The target was a MoaD/ThiS family protein, and the binder was an 87-residue minibinder.

Target sequence: MENDRVTTMVEIADQSGHSTLQLTKEETLERVSDSPGAWVFANNQMVQPQQLQNADWGTVGTVRIVPGLVGGA
Starting binder sequence: SNNSALAGLSAAEREAFKKRASERVLRAIDEILRRHAASGRGERGWEEALRYITELIEVLEEALENGISIEEFDRKLEEILRRFRAR

Predicted starting complex, target first:
């Protein structure tokens, strides 16, 4: 797919606020995969990670990743 | 009777409601993140902040799936934020 060079702004919530990165779809999916239980928003709407996988990265808008509580507590 | 906030709405109205609900929850999440960062509670307080964020997202999921009135949605969000602010 030709859109693997396209980046979008990805805001990742953490204890200091947000970390803001410019990421490709593959980089973003990897971050989501590395954060089990994370919640994902695309263009201010909550989406499932699988929907992100099929998104057109040129039109996906700002992605926000919010960590969830997972089996570590 | 229909108690769903989505009852009687067109597809466009339902989409607008879902977008507004998501935006409202994101603003509430942003408040939690900013107050935690300013609080000096450190990493142990972070896990607690995530529990409140999870509660906000659960209310959003309910609104997106079944629809609740805007008044009930706002009330649930404000109750969560009030508890967070009082901790």
């Amino acid at each position: 797919m030709e859109n693997d060079r396209v980046t979008t702004m990805v805001e990742i919530a953490d204890q200091s606020g947000h970390s803001t990165l410019q990421l490709t779809k593959e980089e973003t999916l990897e971050r989501v995969s590395d954060s089990p239980g994370a919640w994902v928003f695309a263009n201010n709407q909550m989406v499932q990670p699988q929907q992100l996988q099929n998104a057109d990265w040129g039109t996906v808008g700002t992605v926000r990743i919010v960590p969830g509580l997972v089996g570590g507590a | 009777s229909n108690n769903s906030a989505l009852a009687g709405l067109s597809a466009a109205e339902r989409e607008a409601f879902k977008k507004r609900a998501s935006e409202r929850v994101l603003r509430a999440i942003d408040e939690i993140l900013r107050r935690h960062a300013a609080s000096g509670r450190g990493e142990r307080g972070w896990e607690e902040a995530l529990r409140y964020i999870t509660e906000l997202i659960e209310v959003l999921e309910e609104a997106l799936e079944n629809g609740i009135s805007i008044e009930e949605f706002d009330r649930k969000l404000e109750e969560i934020l009030r508890r967070f602010r009082a901790r």

Every structure and every outcome described here was computed, not measured in a laboratory.

The first variant carried L26Y/E43Y/W46D, one replacement in helix 1 of the binder and two in helix 2. Predicted affinity was far lower, and the starting design stayed the best design so far. There, binder L26 had packed against target F41, N44 and R64, while W46 covered D14, Q15 and P67; E43 only grazed Q15. With the replacements, the model no longer settled on a reliable placement, so no new contacts can be read. One likely factor is W46D, which put a small charged group where a broad aromatic had been, but the three changes were not separated.

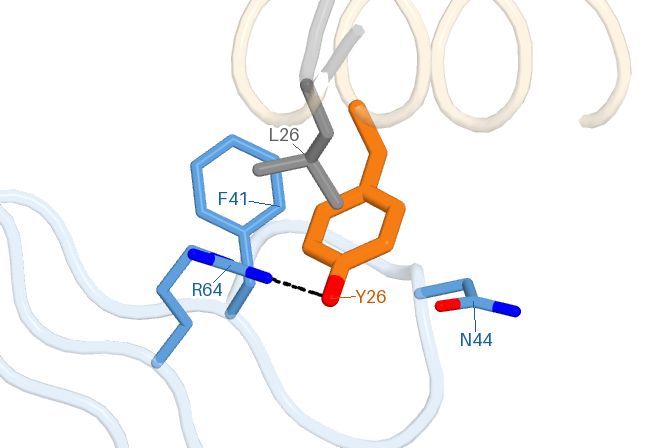
Close-up of L26Y, with the old side chain in gray, the new one in orange and target residues F41, N44 and R64 in blue. The close-ups each come from a single predicted structure, whose polar contacts are dashed; the description keeps to bonds found in a majority of the models.

The next variant, K18V/L33D, changed two helix 1 positions. Computed binding was about level with the best design so far, which was kept. V18 stayed at the edge of target Q45, as K18 had. L33 had packed on target A13 and H18; D33 gave up A13 but hydrogen-bonded to H18. That polar contact may have offset the lost hydrophobic one. Elsewhere, binder W46 moved from packing on D14 to packing on A13, and L50 and R51 lost contacts with P67 and L69.

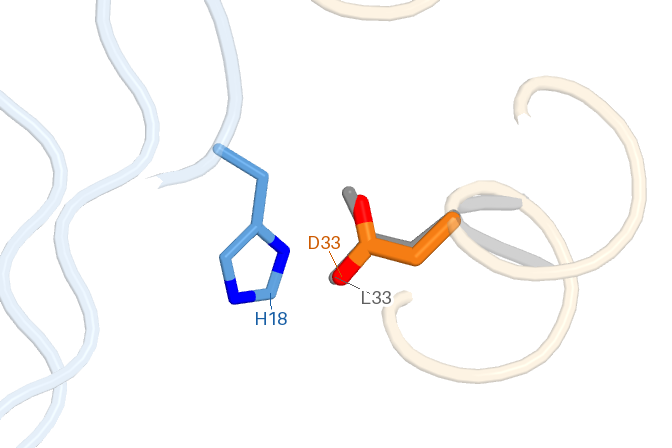
Close-up of L33D near target H18, with the old binder laid onto the new pose.

E43K/W46Y followed, both in helix 2. The prediction showed no real change in affinity, and the design was not carried forward. K43 packed on target Q15, which E43 had only brushed. Y46 kept contact with D14 and Q15, lost P67, and gained packing on A13 and a hydrogen bond to its backbone. Tyrosine is also a large aromatic, which probably explains why it could stand in for tryptophan here.

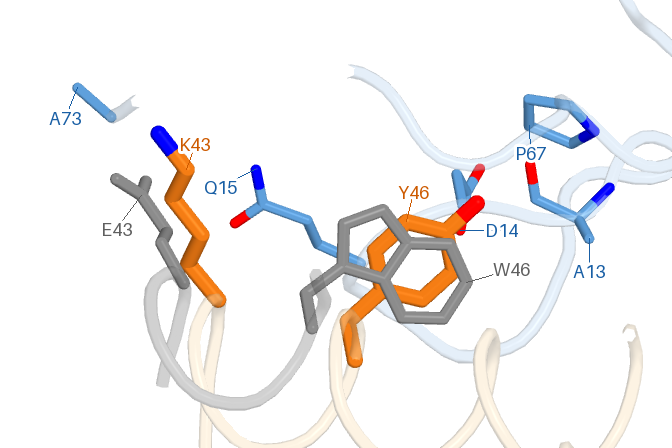
Close-up of W46Y and E43K, with target residues A13, D14, Q15, P67 and A73.

The variant E15R/E43D/E61R altered one helix 1 position and two in helix 2. It came out roughly even in the prediction, so the best design so far did not change. E15 had hydrogen-bonded to target Q45, and R15 held no lasting contact. In exchange, D43 formed a hydrogen bond to target Q15. R61 still packed on M46, as E61 had. The gain at 43 may have balanced the loss at 15, though the variant cannot prove it.

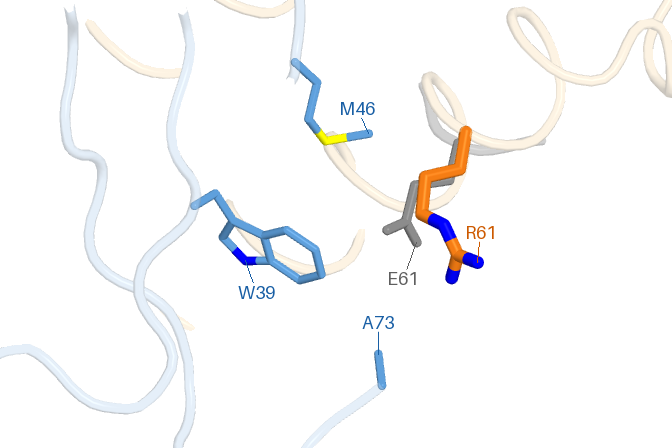
Close-up of E61R, with target residues W39, M46 and A73.

H36Y/T54S paired a replacement near the end of helix 1 with one in helix 2. Predicted affinity was higher, and this variant became the best design so far. H36 had packed on target Q15; Y36 did the same and added a hydrogen bond to the Q15 backbone. S54 packed on L69, where T54 had made only marginal contact. Nearby, binder R41 gained a hydrogen bond to the backbone of S16, while L33 lost its packing on A13. Tyrosine's larger aromatic ring and its hydroxyl plausibly suited this polar loop, but the share owed to T54S is unknown.

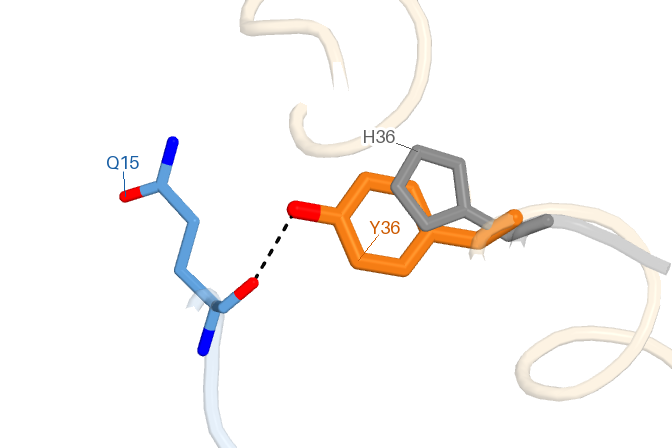
Close-up of H36Y beside target Q15.

Three helix 1 positions changed together in I29T/L33A/Y36L. This was a large predicted loss, and the variant was set aside. I29 had packed on target V66, a contact T29 did not keep. Y36 had both packed on and hydrogen-bonded to Q15, and L36 did neither. A33 stayed peripheral, shifting from the edge of A13 to that of G17. New hydrogen bonds from binder E15 to Q45 and from E61 to W39 did not make up the difference. The simplest inference is that less hydrophobic surface at 29 and less polarity at 36 both hurt.

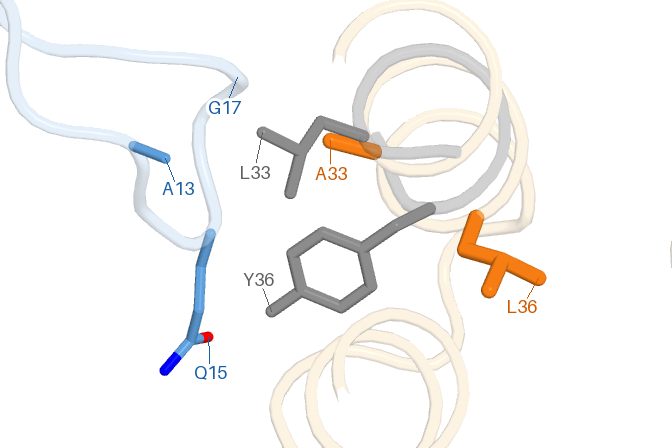
Close-up of Y36L and L33A, with target residues A13, Q15 and G17.

E15Q/E61L removed a negative charge from each helix. Computed binding went up, and the variant was carried forward. Its listed contacts hardly moved: position 15 had no lasting target contact before or after, and L61 packed on target W39 and M46 just as E61 had. The contacts alone therefore do not explain the gain. Leucine is, however, a more natural neighbor than glutamate for those two hydrophobic side chains, which may be part of the answer.

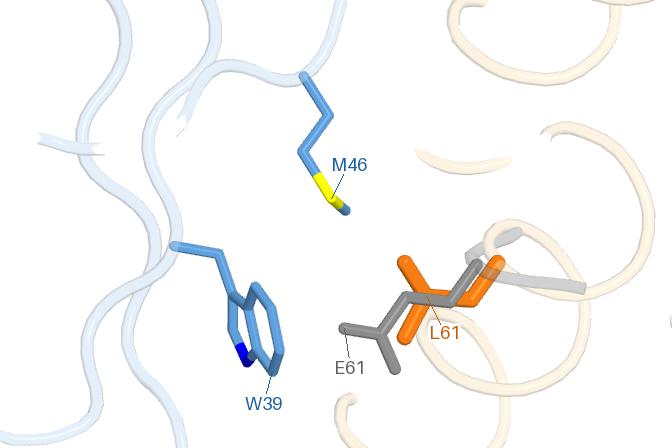
Close-up of E61L, with target residues W39 and M46.

K18A/I29M/I57G came next, with two replacements in helix 1 and one in helix 2. It too came out ahead in the prediction and became the best design so far. I29 had packed on target V66 alone, whereas M29 reached W39, F41 and V66. I57 had packed on W39, F41 and M46, and G57 kept only faint contact with W39 and M46. Binder K19 gained a hydrogen bond to the backbone of N43, and S22 one to the backbone of M46, while Y36 lost its bond to the Q15 backbone. Methionine's longer hydrophobic side chain may have made up for the surface removed at 57.

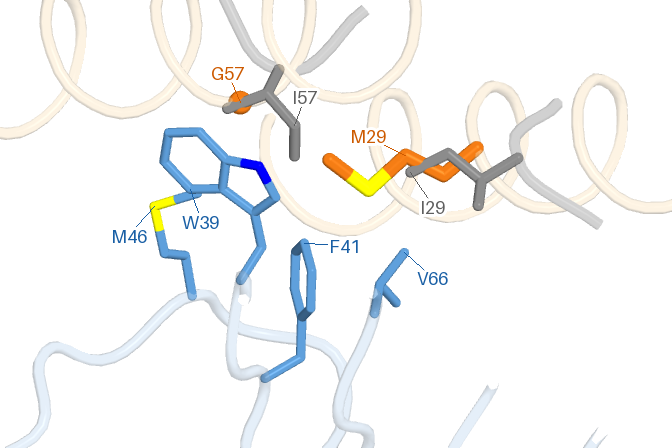
Close-up of I29M and I57G, with target residues W39, F41, M46 and V66.

Y36R/W46T changed one residue in each helix. Predicted affinity fell sharply, and the best design so far was retained. Y36 had packed on and hydrogen-bonded to target Q15; R36 kept the packing but not the bond. W46 had covered D14, Q15 and P67, and T46 scarcely reached Q15. Binder L33 picked up packing on P67, which was evidently not enough. Threonine is probably too small to replace tryptophan's surface, although Y36R may also have contributed.

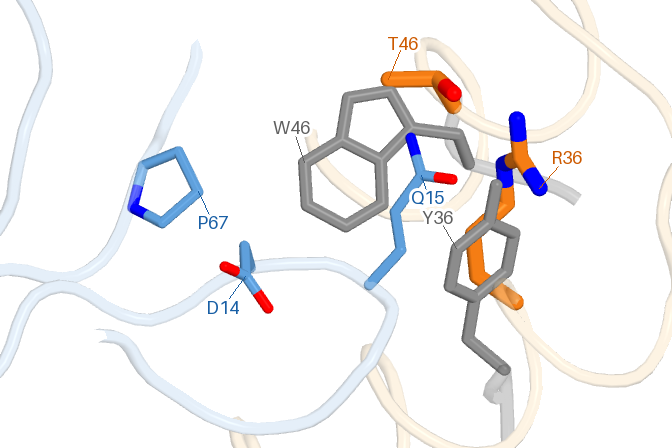
Close-up of W46T and Y36R, with target residues D14, Q15 and P67.

The variant L26K/W46N/L60I was expected to reduce affinity severely, and it was not adopted. All three original side chains had been in full contact: L26 on target F41, N44 and R64, W46 on D14, Q15 and P67, and L60 on F41 and M46. After the changes, the binder had no dependable modelled position. At 26, lysine placed a positive charge close to the positively charged R64, a likely problem, but the loss cannot be assigned to one replacement.

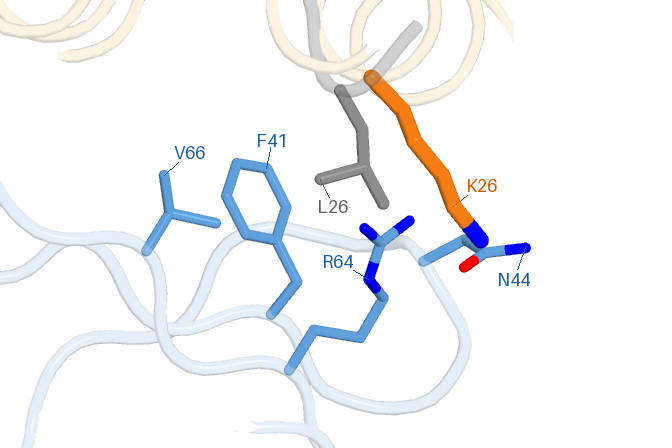
Close-up of L26K, with the variant laid onto the earlier design's pose and target residues F41, N44, R64 and V66 shown.

G42L/E58D/L60E altered the loop between the helices and two helix 2 positions. The result was a large predicted loss, and nothing was carried forward. G42 had only skirted target Q15, E58 had packed on W39, and L60 had packed on F41 and M46. Again the model gave no trustworthy pose. Putting a charged glutamate in place of a leucine beside F41 and M46 is a reasonable suspect, with the other two changes still unresolved.

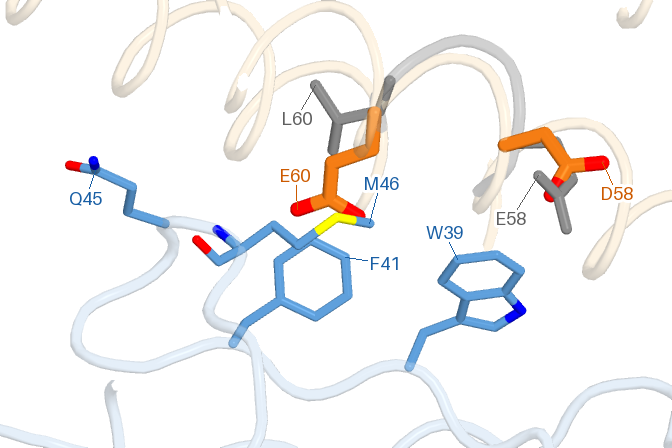
Close-up of L60E and E58D, with the variant laid onto the earlier design's pose and target residues W39, F41, Q45 and M46 shown.

E23Y/L33P was a pair of helix 1 replacements. It came out far behind in the prediction, leaving the best design so far in place. Locally the contacts looked richer: Y23 packed on target N44, which E23 had only touched, and P33 packed on A13 and G17. Yet the binder lost K19's hydrogen bond to the N43 backbone, D30's salt bridge with R64 and E58's packing on W39. Proline fits poorly inside a helix, so L33P may have disturbed these neighbors.

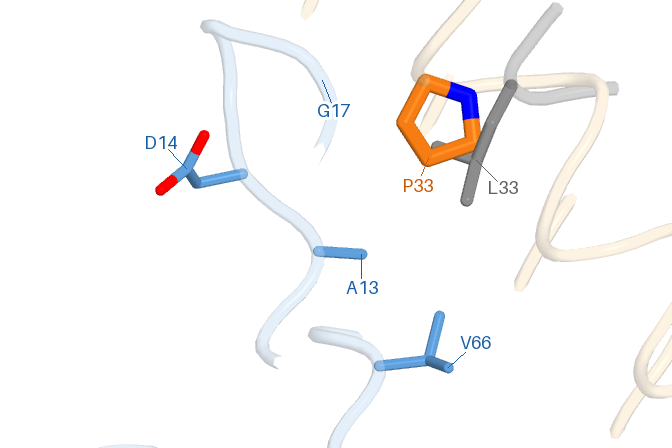
Close-up of L33P, with target residues A13, D14, G17 and V66.

With M29N/I53M, one hydrophobic residue in each helix was replaced. Predicted affinity was lower, and the variant was dropped. M29 had packed on target W39, F41 and V66, and N29 kept only V66. I53 had packed on V66, while M53 packed on P67 instead. Small gains appeared elsewhere, including binder A18 on Q45 and L50 on G68. Asparagine is shorter and more polar than methionine, which fits the lost contact with the two aromatics, though I53M may share the blame.

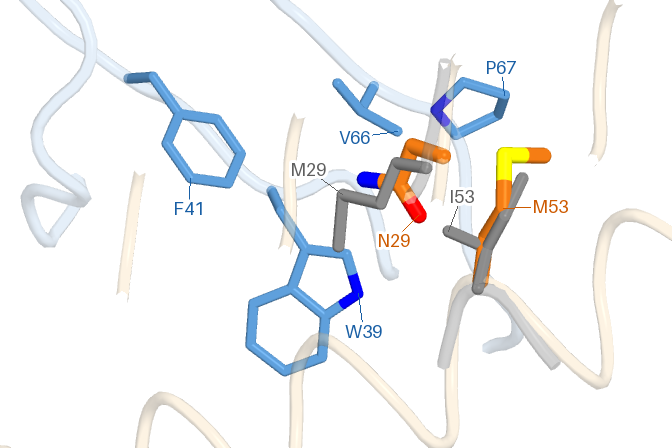
Close-up of M29N and I53M, with target residues W39, F41, V66 and P67.

L26R/L50F again touched position 26, along with a helix 2 leucine. Computed binding went down by a wide margin, and the best design so far remained. L26 had packed on target F41, N44 and R64, and L50 on P67 and L69. No reliable pose survived. Arginine, like lysine, would bring a positive charge toward target R64, but L50F was not tested alone and could also have done harm.

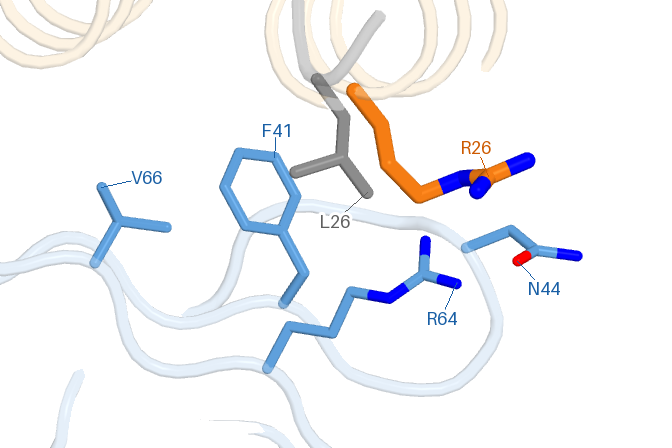
Close-up of L26R, with target residues F41, N44, R64 and V66.

V25K/E43S placed one replacement in each helix. A severe drop in affinity was predicted, and the variant was not kept. V25 had lain at the fringe of target F41, and E43 had hydrogen-bonded to Q15. In the variant, the binder was modelled in a different pose, with K25 hydrogen-bonded to the backbone of A73 and S43 to R64. Because the whole placement changed, these contacts do not show which replacement was responsible.

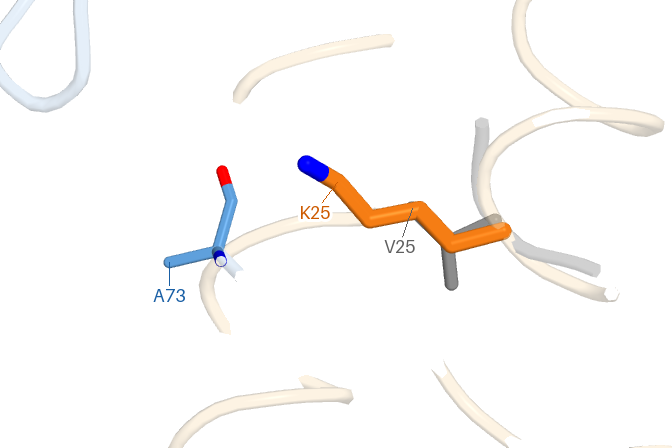
Close-up of V25K near target A73, with the old binder laid onto the new pose.

S22T/L60Q also spanned both helices. It was predicted to bind far more weakly, and the best design so far stood. S22 had packed on target F41 and Q45 and hydrogen-bonded to the backbone of M46, while L60 had packed on F41 and M46. The variant had no dependable pose. Glutamine's polarity probably suited the space beside F41 and M46 less well than leucine, but the added bulk of T22 cannot be ruled out.

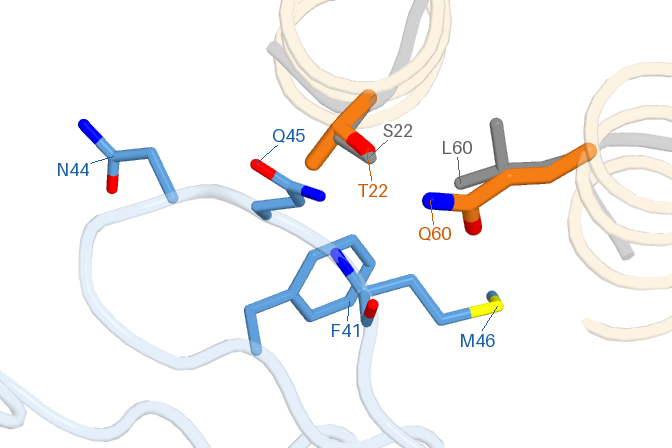
Close-up of S22T and L60Q, with the variant laid onto the earlier design's pose and target residues F41, N44, Q45 and M46 shown.

The overall best was therefore the variant that introduced K18A/I29M/I57G, which also carried H36Y/T54S and E15Q/E61L. Its predicted affinity was far higher than that of the starting design.

Final binder sequence: SNNSALAGLSAAERQAFAKRASERVLRAMDEILRRYAASGRGERGWEEALRYISELGEVLLEALENGISIEEFDRKLEEILRRFRAR

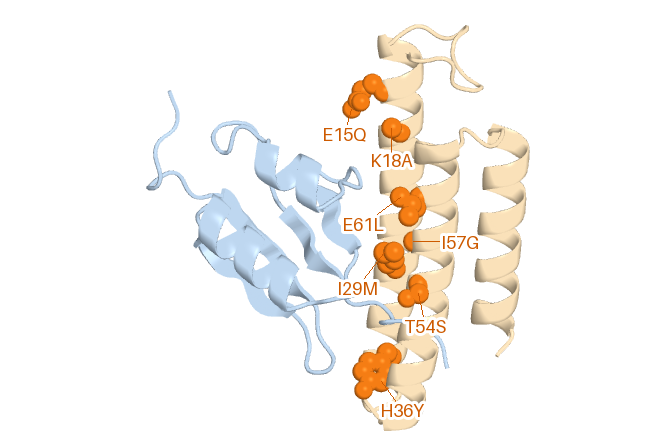
The whole final complex, with the target in pale blue, the binder in pale orange and the side chains that differ from the start as orange spheres.

For this target, the predictions favor a hydrophobic center flanked by polar contacts. Binder L26 and L60 meet target F41, with N44 and R64 beside L26 and M46 beside L60. Every variant that replaced either leucine lost badly, though always alongside other changes, so keeping both is the cautious choice. Position 29 favors a long hydrophobic side chain that reaches W39, F41 and V66; threonine and asparagine there accompanied losses. Leucine at 61 seems to suit W39 and M46, where arginine brought no gain.

At the D14, Q15 and P67 end, position 46 appears to need a large aromatic. Tyrosine roughly held its own, while aspartate, threonine and asparagine all appeared in variants that fared far worse. Position 36 favors tyrosine, which can both pack on and hydrogen-bond to target Q15. Around the rim, the polar contacts made by K19, S22, D30, R41 and E43 are worth preserving, with D30 pairing its charge with R64. Position 43 tolerated lysine and aspartate in the starting design, so its exact identity may matter less.

The predictions advise against charge or added polarity beside F41 and M46, small side chains at 46, and proline at 33 within helix 1. Because replacements were always tested in groups, these remain inferences, best checked one change at a time.